The surface to be covered lies on the bacterial large ribosomal subunit protein uL23, where helices, strands and loops present a mix of charged and nonpolar side chains. The binder is an antibody Fv. All structures and binding outcomes here are computer predictions, not measurements.

Target: MAAFHYADVLIQPHLSEKSNDLMLNEGKYVFQVSVNATKLDVARAIKERFNVDVVEVNIINLPRKKKRVGRHEYMKNKRRKAIIALAEGQRIAELTEAV

Starting binder: VH: QVQLQESGAELVRPGASVKLSCKASGYTFTRSYMNWVKQRPGQGLEWIGNIYTRSGYTNYNQKFKDKATLTVDKSSNTAYIQLSSPTSEDSAVYYCTRRDNSDAYWGQGTTLTVSA VL: DIQLTQSPALMSASPGEKVTMTCSASSSVLYIYWYQQKPRSSPKPWIYLTSKLASGVPARFSGSGSGTSYSLTISSMEAEDAATYYCQQQKVSGKTFGGGTKLELK

Here is the predicted structure of the unmutated complex.
């Protein structure tokens, strides 16, 4: 197995009013992730980046956006989000303190 | 230290709603889930559900969805489980429990007896 | 919901014997937690995150597994290890327990 690097999986935290509600009300976190990332890839990446343990990952594949250049329509790259549930008692302080 | 103090033993008639309590101390109550677990005499553990104490958001085991209602009172750091229409099947020990990373803290258990 | 099946339901072991009990999940989980319970007592955390020992748990205990198959092992049985052991999975929608393995001293 080649070296694993979390930056190949985790693109960025997804910060919106909806995701903040998940964090505050349910203790769940949302990340934009690589379109090829599996649930196991995401769990490993979160562990490596934040040193917390993931017990459940839910993947959301976002609708592709259309792009028009002249008379041609193209489909932008897929986007993927992951909703992360941590082992009870764990939190990602970097994200909770920003709110 | 972290303590979960549960209410005392209850004896109730069938159908008389009952509410059990779990008072927490020694940690920040509003940043965790509180879980409730049922254990009938000589039987195994059954997870009833949990409640996120900050928001009151609940998750229930489907088996208990119409039986149990979980609530919290943040001002008193107390979690509650209310059992509707108790029957003899509800006679059990009820635990509150909270996990903090590597540790799990359990209340002493509340024995509920539903008289025949 | 994920069902956990523990095997065996009942077992006995003499002092010094190696003990292995299993916990099988109906579908894949990321971690299994183990609890020890003695009569008239609340369950105690024993193993968390599949393989990590809770505070105060003797080093003779170990946990292993992945996916749908997990186990708890005692390298050398001691009298104080007689108890019932429960496994639990921690998915948000249901944090189900196994039915338990009762371990008796032979």
């Amino acid at each position: 197995m080649a070296a694993f690097h979390y930056a190949d999986v985790l693109i960025q935290p997804h910060l919106s009013e909806k995701s903040n509600d998940l964090m505050l009300n349910e203790g769940k976190y949302v990340f934009q992730v690589s379109v090829n990332a599996t649930k196991l890839d995401v769990a490993r990446a979160i562990k490596e980046r934040f040193n917390v343990d993931v017990v459940e990952v839910n993947i959301i594949n976002l609708p592709r956006k259309k792009k028009r250049v002249g008379r041609h329509e193209y489909m932008k790259n897929k986007r993927r989000k992951a909703i992360i549930a941590l082992a009870e008692g764990q939190r990602i302080a970097e994200l909770t303190e920003a709110v | 230290q972290v303590q979960l103090q549960e209410s005392g033993a209850e004896l109730v008639r069938p159908g008389a709603s009952v509410k059990l309590s779990c008072k927490a101390s020694g940690y920040t109550f509003t940043r965790s889930y509180m879980n409730w677990v049922k254990q009938r005499p000589g039987q195994g553990l059954e997870w009833i559900g949990n409640i996120y104490t900050r928001s009151g958001y609940t998750n229930y085991n489907q088996k208990f969805k119409d039986k149990a209602t979980l609530t919290v009172d943040k001002s008193s750091n107390t979690a509650y489980i209310q059992l509707s229409s108790p029957t003899s099947e509800d006679s059990a020990v009820y635990y509150c429990t909270r996990r903090d990373n590597s540790d799990a803290y359990w209340g002493q258990g509340t024995t509920l007896t539903v008289s025949a | 919901d994920i069902q956990l099946t523990q095997s065996p339901a009942l077992m006995s072991a003499s002092p010094g014997e190696k003990v292995t009990m299993t916990c099988s999940a109906s579908s894949s989980v990321l971690y299994i937690y183990w609890y020890q319970q003695k009569p008239r007592s609340s369950p105690k955390p024993w193993i968390y995150l599949t393989s990590k020992l809770a505070s105060g748990v003797p080093a003779r205990f170990s946990g292993s597994g992945s996916g749908t198959s997990y186990s708890l092992t005692i390298s050398s049985m001691e009298a104080e290890d007689a108890a019932t052991y429960y496994c639990q999975q921690q998915k948000v929608s249901g944090k189900t327990f196994g039915g338990g393995t009762k371990l008796e001293l032979k």

Residues are numbered sequentially along each chain. Each design is built on the reference, the best binder so far. Initially that is the starting binder, which has no reliable modelled position on the target.

## Design 1

Problem: Heavy-chain Asp100, in CDR-H3, has no established contacts. Before we order Asp100 to Leu, does it hurt predicted binding?

Solution: Yes, predicted binding suffers. The binder remains unplaced, so contacts offer no explanation.

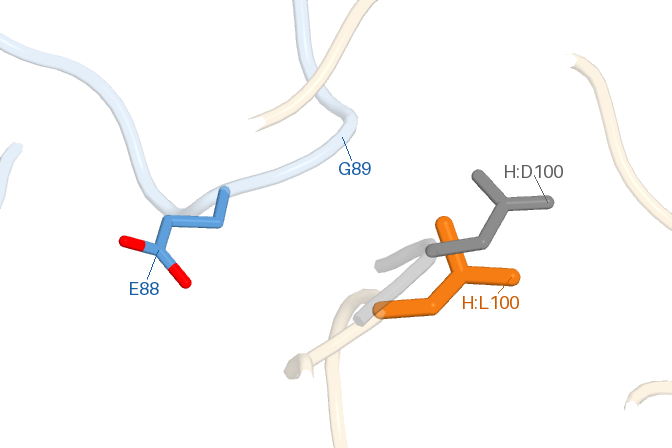
Heavy-chain Asp100 to Leu near target Glu88 and Gly89, with the old side chain gray, the new one orange and target residues blue. The close-ups each come from a single predicted structure, whose polar contacts are dashed; a bond that most other predictions lack is treated as absent in the text.

## Design 2

Problem: Heavy-chain Tyr52 (CDR-H2) and light-chain Tyr33 (CDR-L1) also lack established contacts. Are Tyr52 to Phe and Tyr33 to Trp together likely to hurt the interaction?

Solution: No, they should help, and this becomes the reference. Phe52 rests against target Asn25, and Trp33 against target Val55 and Ala87. Less polar aromatic surfaces may fit better, though this design cannot divide the credit.

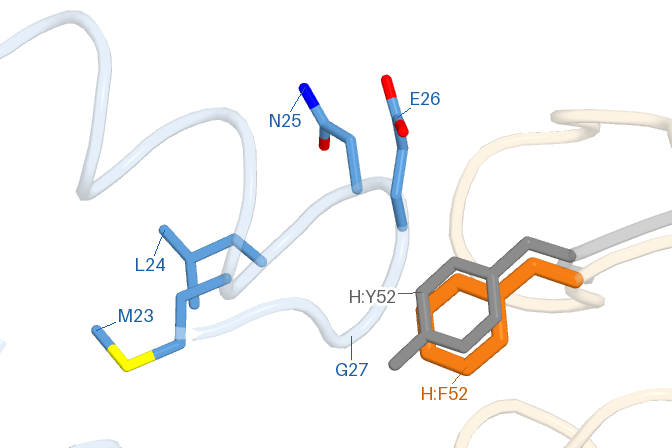
Heavy-chain Tyr52 to Phe beside target Met23 through Gly27.

## Design 3

Problem: Light-chain Ser93, in CDR-L3, grazes target Glu56. Were the binder to carry Ser93 to Asn, how would it fare?

Solution: Likely on par with the reference, so Ser stays. Asn makes no lasting contact, and there was probably little to lose at this stage.

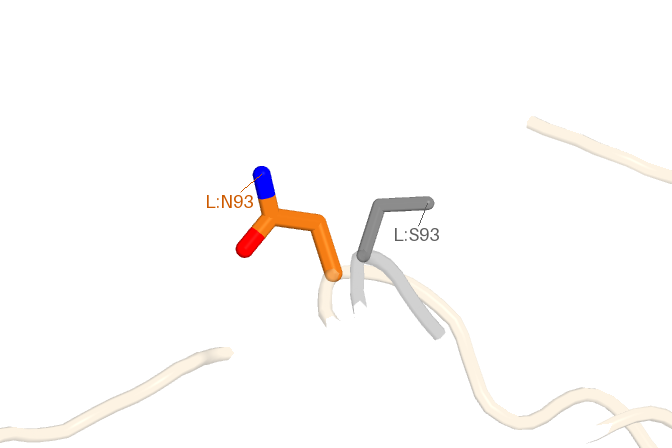
Light-chain Ser93 to Asn, with no target residue near enough to draw.

## Design 4

Problem: Heavy-chain Phe52 lies against target Asn25. Which way does Phe52 to Thr shift predicted affinity?

Solution: Downward; affinity likely drops, and Phe stays. The binder's placement becomes uncertain, perhaps because small, branched Thr cannot replace a broad ring.

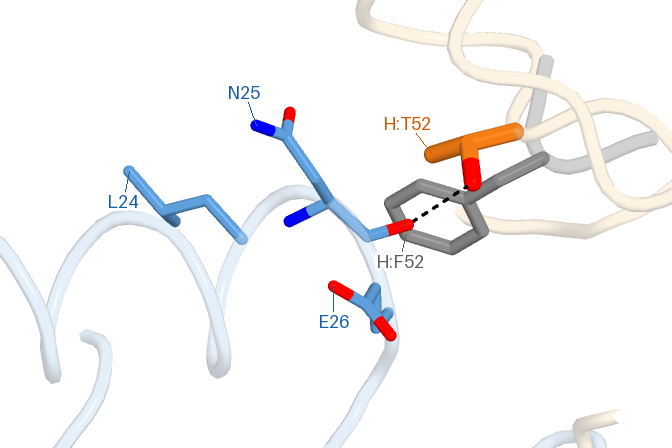
Heavy-chain Phe52 to Thr beside target Leu24, Asn25 and Glu26.

## Design 5

Problem: In CDR-H2, heavy-chain Ser55 touches target Asn25 and hydrogen-bonds to its backbone, while heavy-chain Tyr57 leans on target Glu26. Do Ser55 to Thr and Tyr57 to Asp together gain or lose affinity?

Solution: They lose a great deal of predicted affinity and are discarded. No dependable complex emerges. Asp may repel Glu26 and Thr may crowd the backbone, but neither effect is isolated.

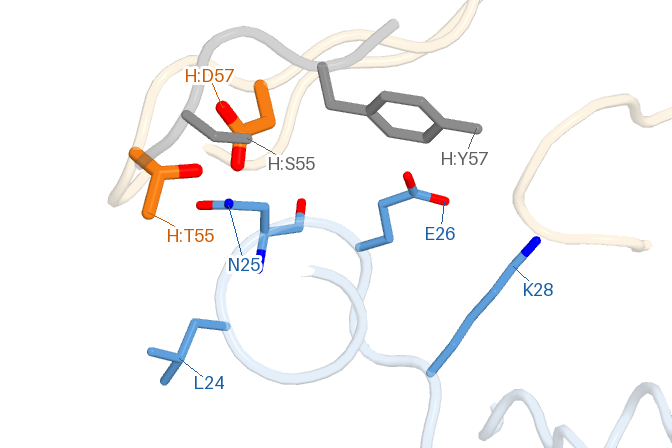
Heavy-chain Ser55 to Thr and Tyr57 to Asp near target Leu24, Asn25, Glu26 and Lys28.

## Design 6

Problem: Heavy-chain Tyr57 still covers target Glu26. Is Tyr57 to Thr alone expected to keep, gain or lose binding?

Solution: It is likely to lose binding heavily, so Tyr stays. The model cannot settle on a complex even without an added charge, suggesting that the ring itself matters.

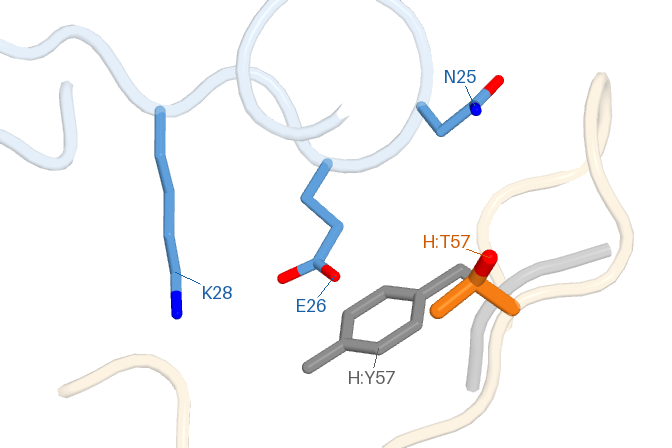
Heavy-chain Tyr57 to Thr near target Asn25, Glu26 and Lys28.

## Design 7

Problem: Heavy-chain Asn101, in CDR-H3, hydrogen-bonds to target Gln90. Does Asn101 to Gly hurt predicted binding?

Solution: No, it is predicted to help, and Gly is carried forward. Gly101 forms a backbone-to-backbone hydrogen bond with target Glu88. Light-chain Leu30 now reaches target Ala43, and light-chain Ser93 hydrogen-bonds to target Glu56 through both backbone and side chain, while light-chain Val92 leaves target Lys28. Removing the side chain may let the loop approach closely and reseat the binder.

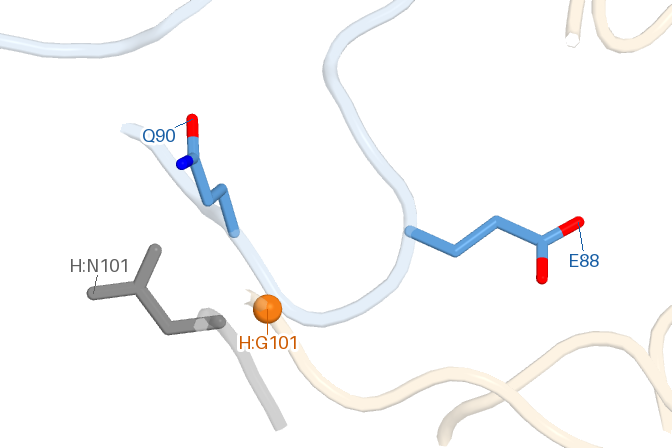
Heavy-chain Asn101 to Gly beside target Glu88 and Gln90.

## Design 8

Problem: Heavy-chain Phe52 now touches target Asn25 and Glu26. Is returning Phe52 to Tyr likely to hurt the interaction?

Solution: Yes, it likely hurts badly, and Phe stays. The binder loses its defined position. Only a hydroxyl is added, so the site may lack room or a partner for it.

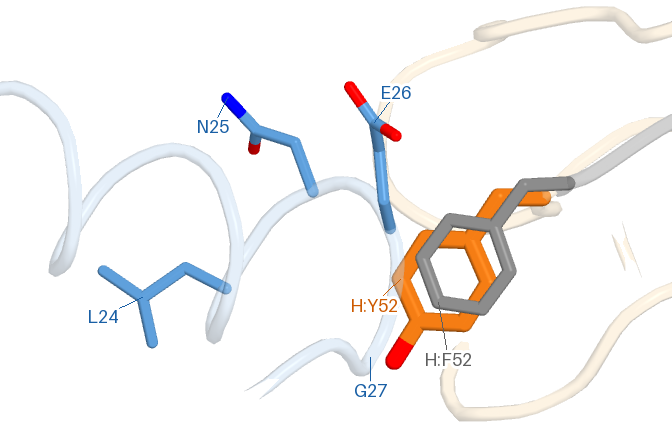
Heavy-chain Phe52 to Tyr beside target Leu24 through Gly27.

## Design 9

Problem: Heavy-chain Ser55 sits against target Asn25, hydrogen-bonded to its backbone. How would a binder carrying Ser55 to Arg fare?

Solution: Likely far worse than the reference, which stands. No trustworthy placement remains. Long, charged Arg probably cannot reproduce the close approach of a small hydroxyl.

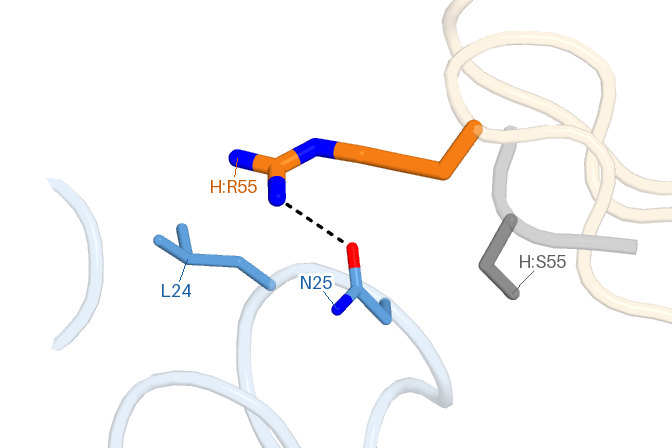
Heavy-chain Ser55 to Arg beside target Leu24 and Asn25.

## Design 10

Problem: Light-chain Ser93 holds target Glu56 through backbone and side-chain hydrogen bonds. Predict the direction in which Ser93 to Arg shifts affinity.

Solution: Sharply downward in the prediction, so Ser stays. The complex becomes uncertain. Although Arg complements the charge of Glu56, it may be too bulky, or be repelled by nearby target Lys28.

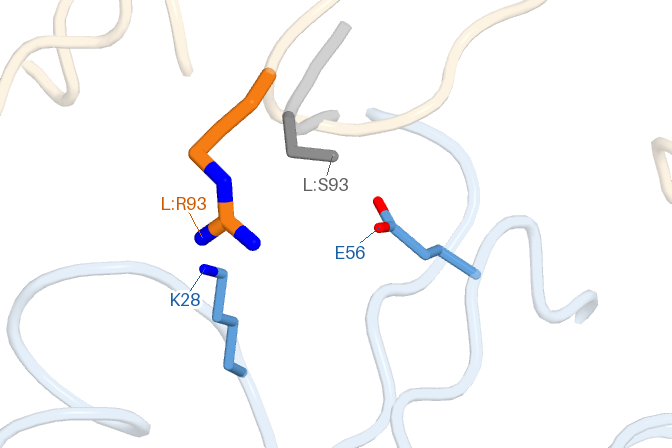
Light-chain Ser93 to Arg near target Lys28 and Glu56.

## Design 11

Problem: Light-chain Trp33 rests on target Val55. Does returning Trp33 to Tyr gain or lose affinity?

Solution: It loses much of its predicted affinity, and Trp stays. The binder no longer docks convincingly; the larger indole probably covers nonpolar Val55 better. With design 8, this supports both substitutions from design 2 individually.

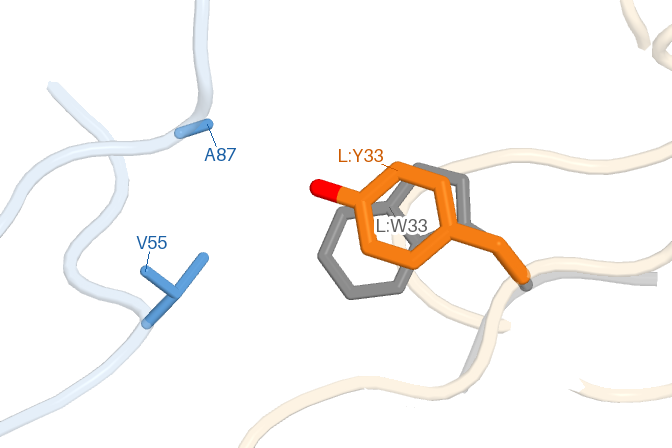
Light-chain Trp33 to Tyr beside target Val55 and Ala87.

## Design 12

Problem: Light-chain Lys95, in CDR-L3, forms a salt bridge with target Glu88. Is Lys95 to Ile expected to keep, gain or lose binding?

Solution: A large loss is expected, so Lys stays. The model finds no secure arrangement, plausibly because Ile deprives Glu88 of a charged partner.

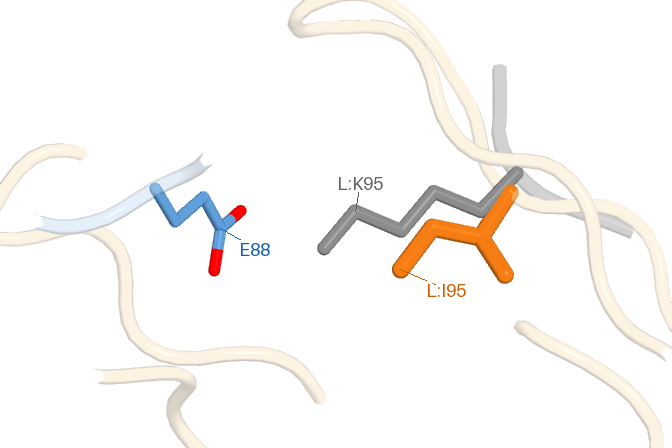
Light-chain Lys95 to Ile near target Glu88, with the variant overlaid on the earlier design's pose.

## Design 13

Problem: Light-chain Val92, in CDR-L3, touches target Ala85, and its backbone hydrogen-bonds to target Glu56. Before we order Val92 to Ser, does it hurt predicted binding?

Solution: Yes, predicted binding suffers, and Val stays. Ser keeps the backbone bond and adds hydrogen bonds to target Lys28 and Glu56, while light-chain Lys95 lies closer against target Glu88. However, the Ala85 contact disappears, light-chain Ser93 releases Glu56, and light-chain Leu30 leaves target Ala43. Nonpolar bulk here seems to steady the neighbouring contacts.

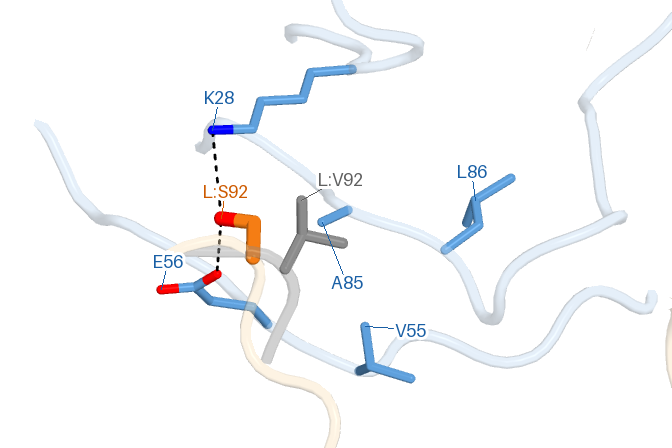
Light-chain Val92 to Ser among target Lys28, Val55, Glu56, Ala85 and Leu86.

## Design 14

Problem: Light-chain Val92 retains its contacts with target Glu56 and Ala85. Is Val92 to Ile likely to hurt the interaction?

Solution: No, it should help, and Ile joins the reference. It preserves both contacts and also reaches target Glu88. The extra carbon probably fills spare room while keeping a branched, nonpolar shape.

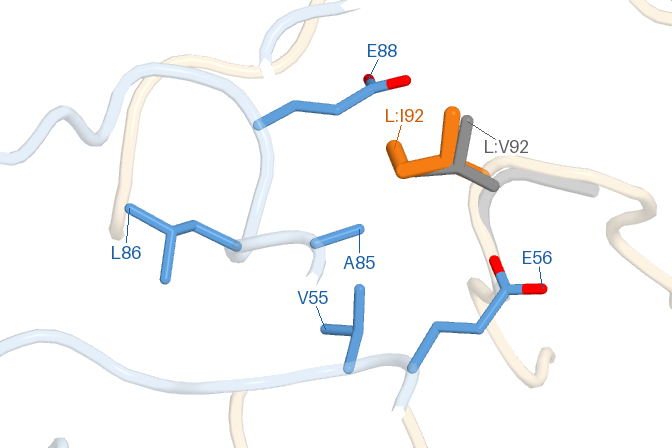
Light-chain Val92 to Ile among target Val55, Glu56, Ala85, Leu86 and Glu88.

## Design 15

Problem: Light-chain Ser93 remains hydrogen-bonded to target Glu56. How would a binder carrying Ser93 to Thr fare?

Solution: Likely far worse than the reference, so Ser stays. Thr only brushes target Lys28 and Glu56, and light-chain Tyr31 no longer lies against target Asp53. The added methyl may spoil the hydrogen-bond geometry.

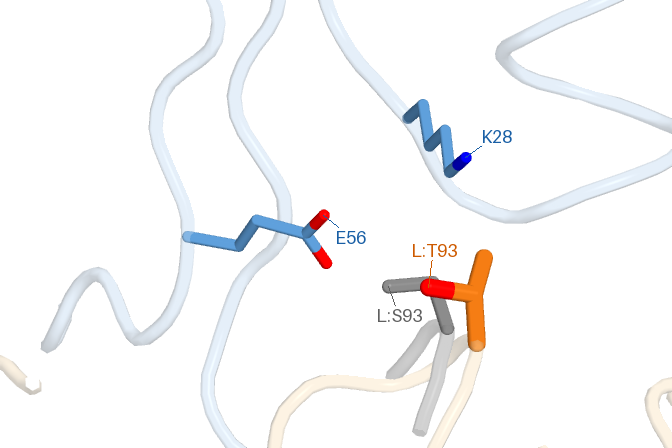
Light-chain Ser93 to Thr near target Lys28 and Glu56.

## Design 16

Problem: Light-chain Leu30, in CDR-L1, touches target Ala43, Val54 and Val55. Which way does Leu30 to Phe shift predicted affinity?

Solution: Upward; affinity likely rises, and Phe is carried forward. It keeps those contacts and adds target Lys39, Leu40, Glu56 and Val57. The ring appears to fill the largely nonpolar space between helix and strand more fully.

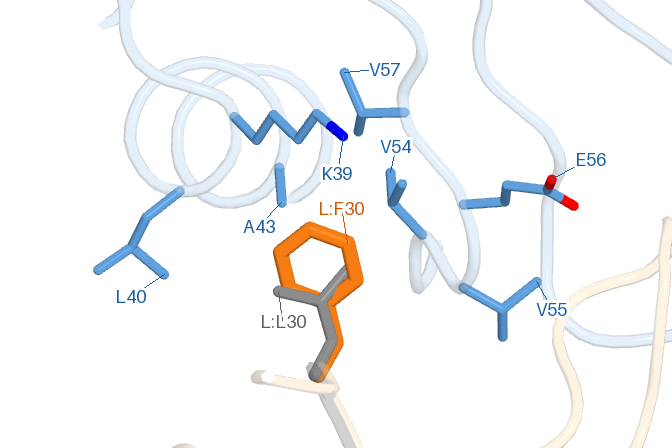
Light-chain Leu30 to Phe among target Lys39, Leu40, Ala43 and Val54 through Val57.

## Design 17

Problem: Light-chain Leu49, in CDR-L2, lies against target Asp53, and light-chain Ser93 hydrogen-bonds to target Glu56. Do Leu49 to Gln and Ser93 to Asn together gain or lose affinity?

Solution: They lose substantial predicted affinity, and the reference stands. Gln keeps touching Asp53 and adds a hydrogen bond, but Asn only skims Glu56, and light-chain Phe30 leaves target Val54. Asn was neutral in design 3, before Ser93 had bonds to lose. Their loss may explain this result, though Gln could share the blame.

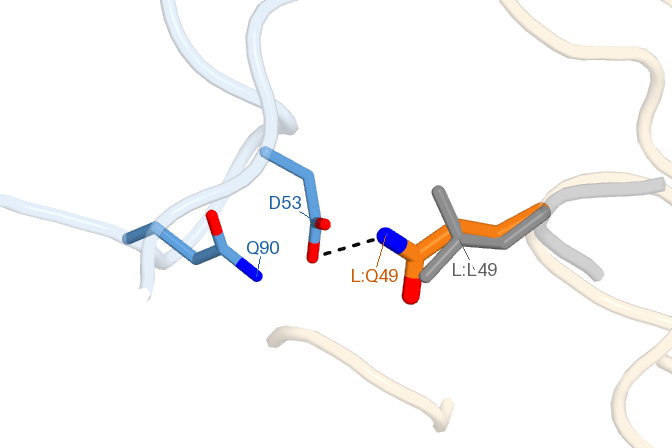
Light-chain Leu49 to Gln near target Asp53 and Gln90.

## What the target wants

The best binder is design 16, with a confidently modelled interface and far better predicted binding than the start. It carries heavy-chain Tyr52 to Phe and Asn101 to Gly, with light-chain Leu30 to Phe, Tyr33 to Trp and Val92 to Ile.

Final binder: VH: QVQLQESGAELVRPGASVKLSCKASGYTFTRSYMNWVKQRPGQGLEWIGNIFTRSGYTNYNQKFKDKATLTVDKSSNTAYIQLSSPTSEDSAVYYCTRRDGSDAYWGQGTTLTVSA VL: DIQLTQSPALMSASPGEKVTMTCSASSSVFYIWWYQQKPRSSPKPWIYLTSKLASGVPARFSGSGSGTSYSLTISSMEAEDAATYYCQQQKISGKTFGGGTKLELK

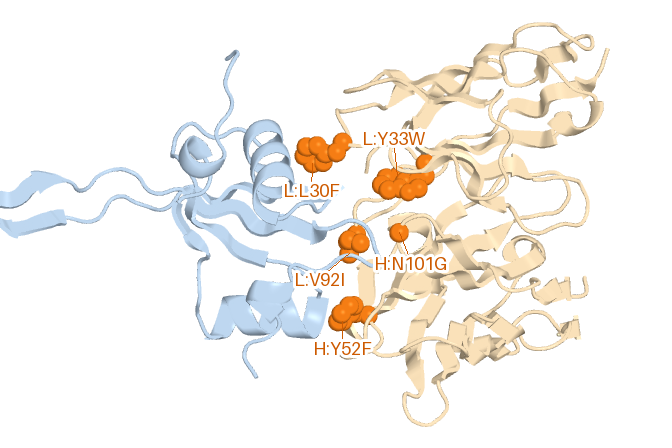
The final complex, with the target pale blue, the binder pale orange and side chains changed from the start as orange spheres.

The predictions favor generous nonpolar side chains around target Val55 and its neighbours: light-chain Phe30 between helix and strand, Trp33 over Val55, and Ile92 against Ala85. At target Asn25 and Glu26, they favor rings at heavy-chain Phe52 and Tyr57, with small Ser55 bonding to the backbone. Target Glu88 is best met by light-chain Lys95 and the backbone of heavy-chain Gly101, and target Glu56 by light-chain Ser93.

They argue against shrinking those rings, adding a hydroxyl to Phe52, enlarging either serine or removing the charge of Lys95. A polar residue at light-chain position 92 is also disfavored, since new hydrogen bonds do not appear to repay a poorer fit.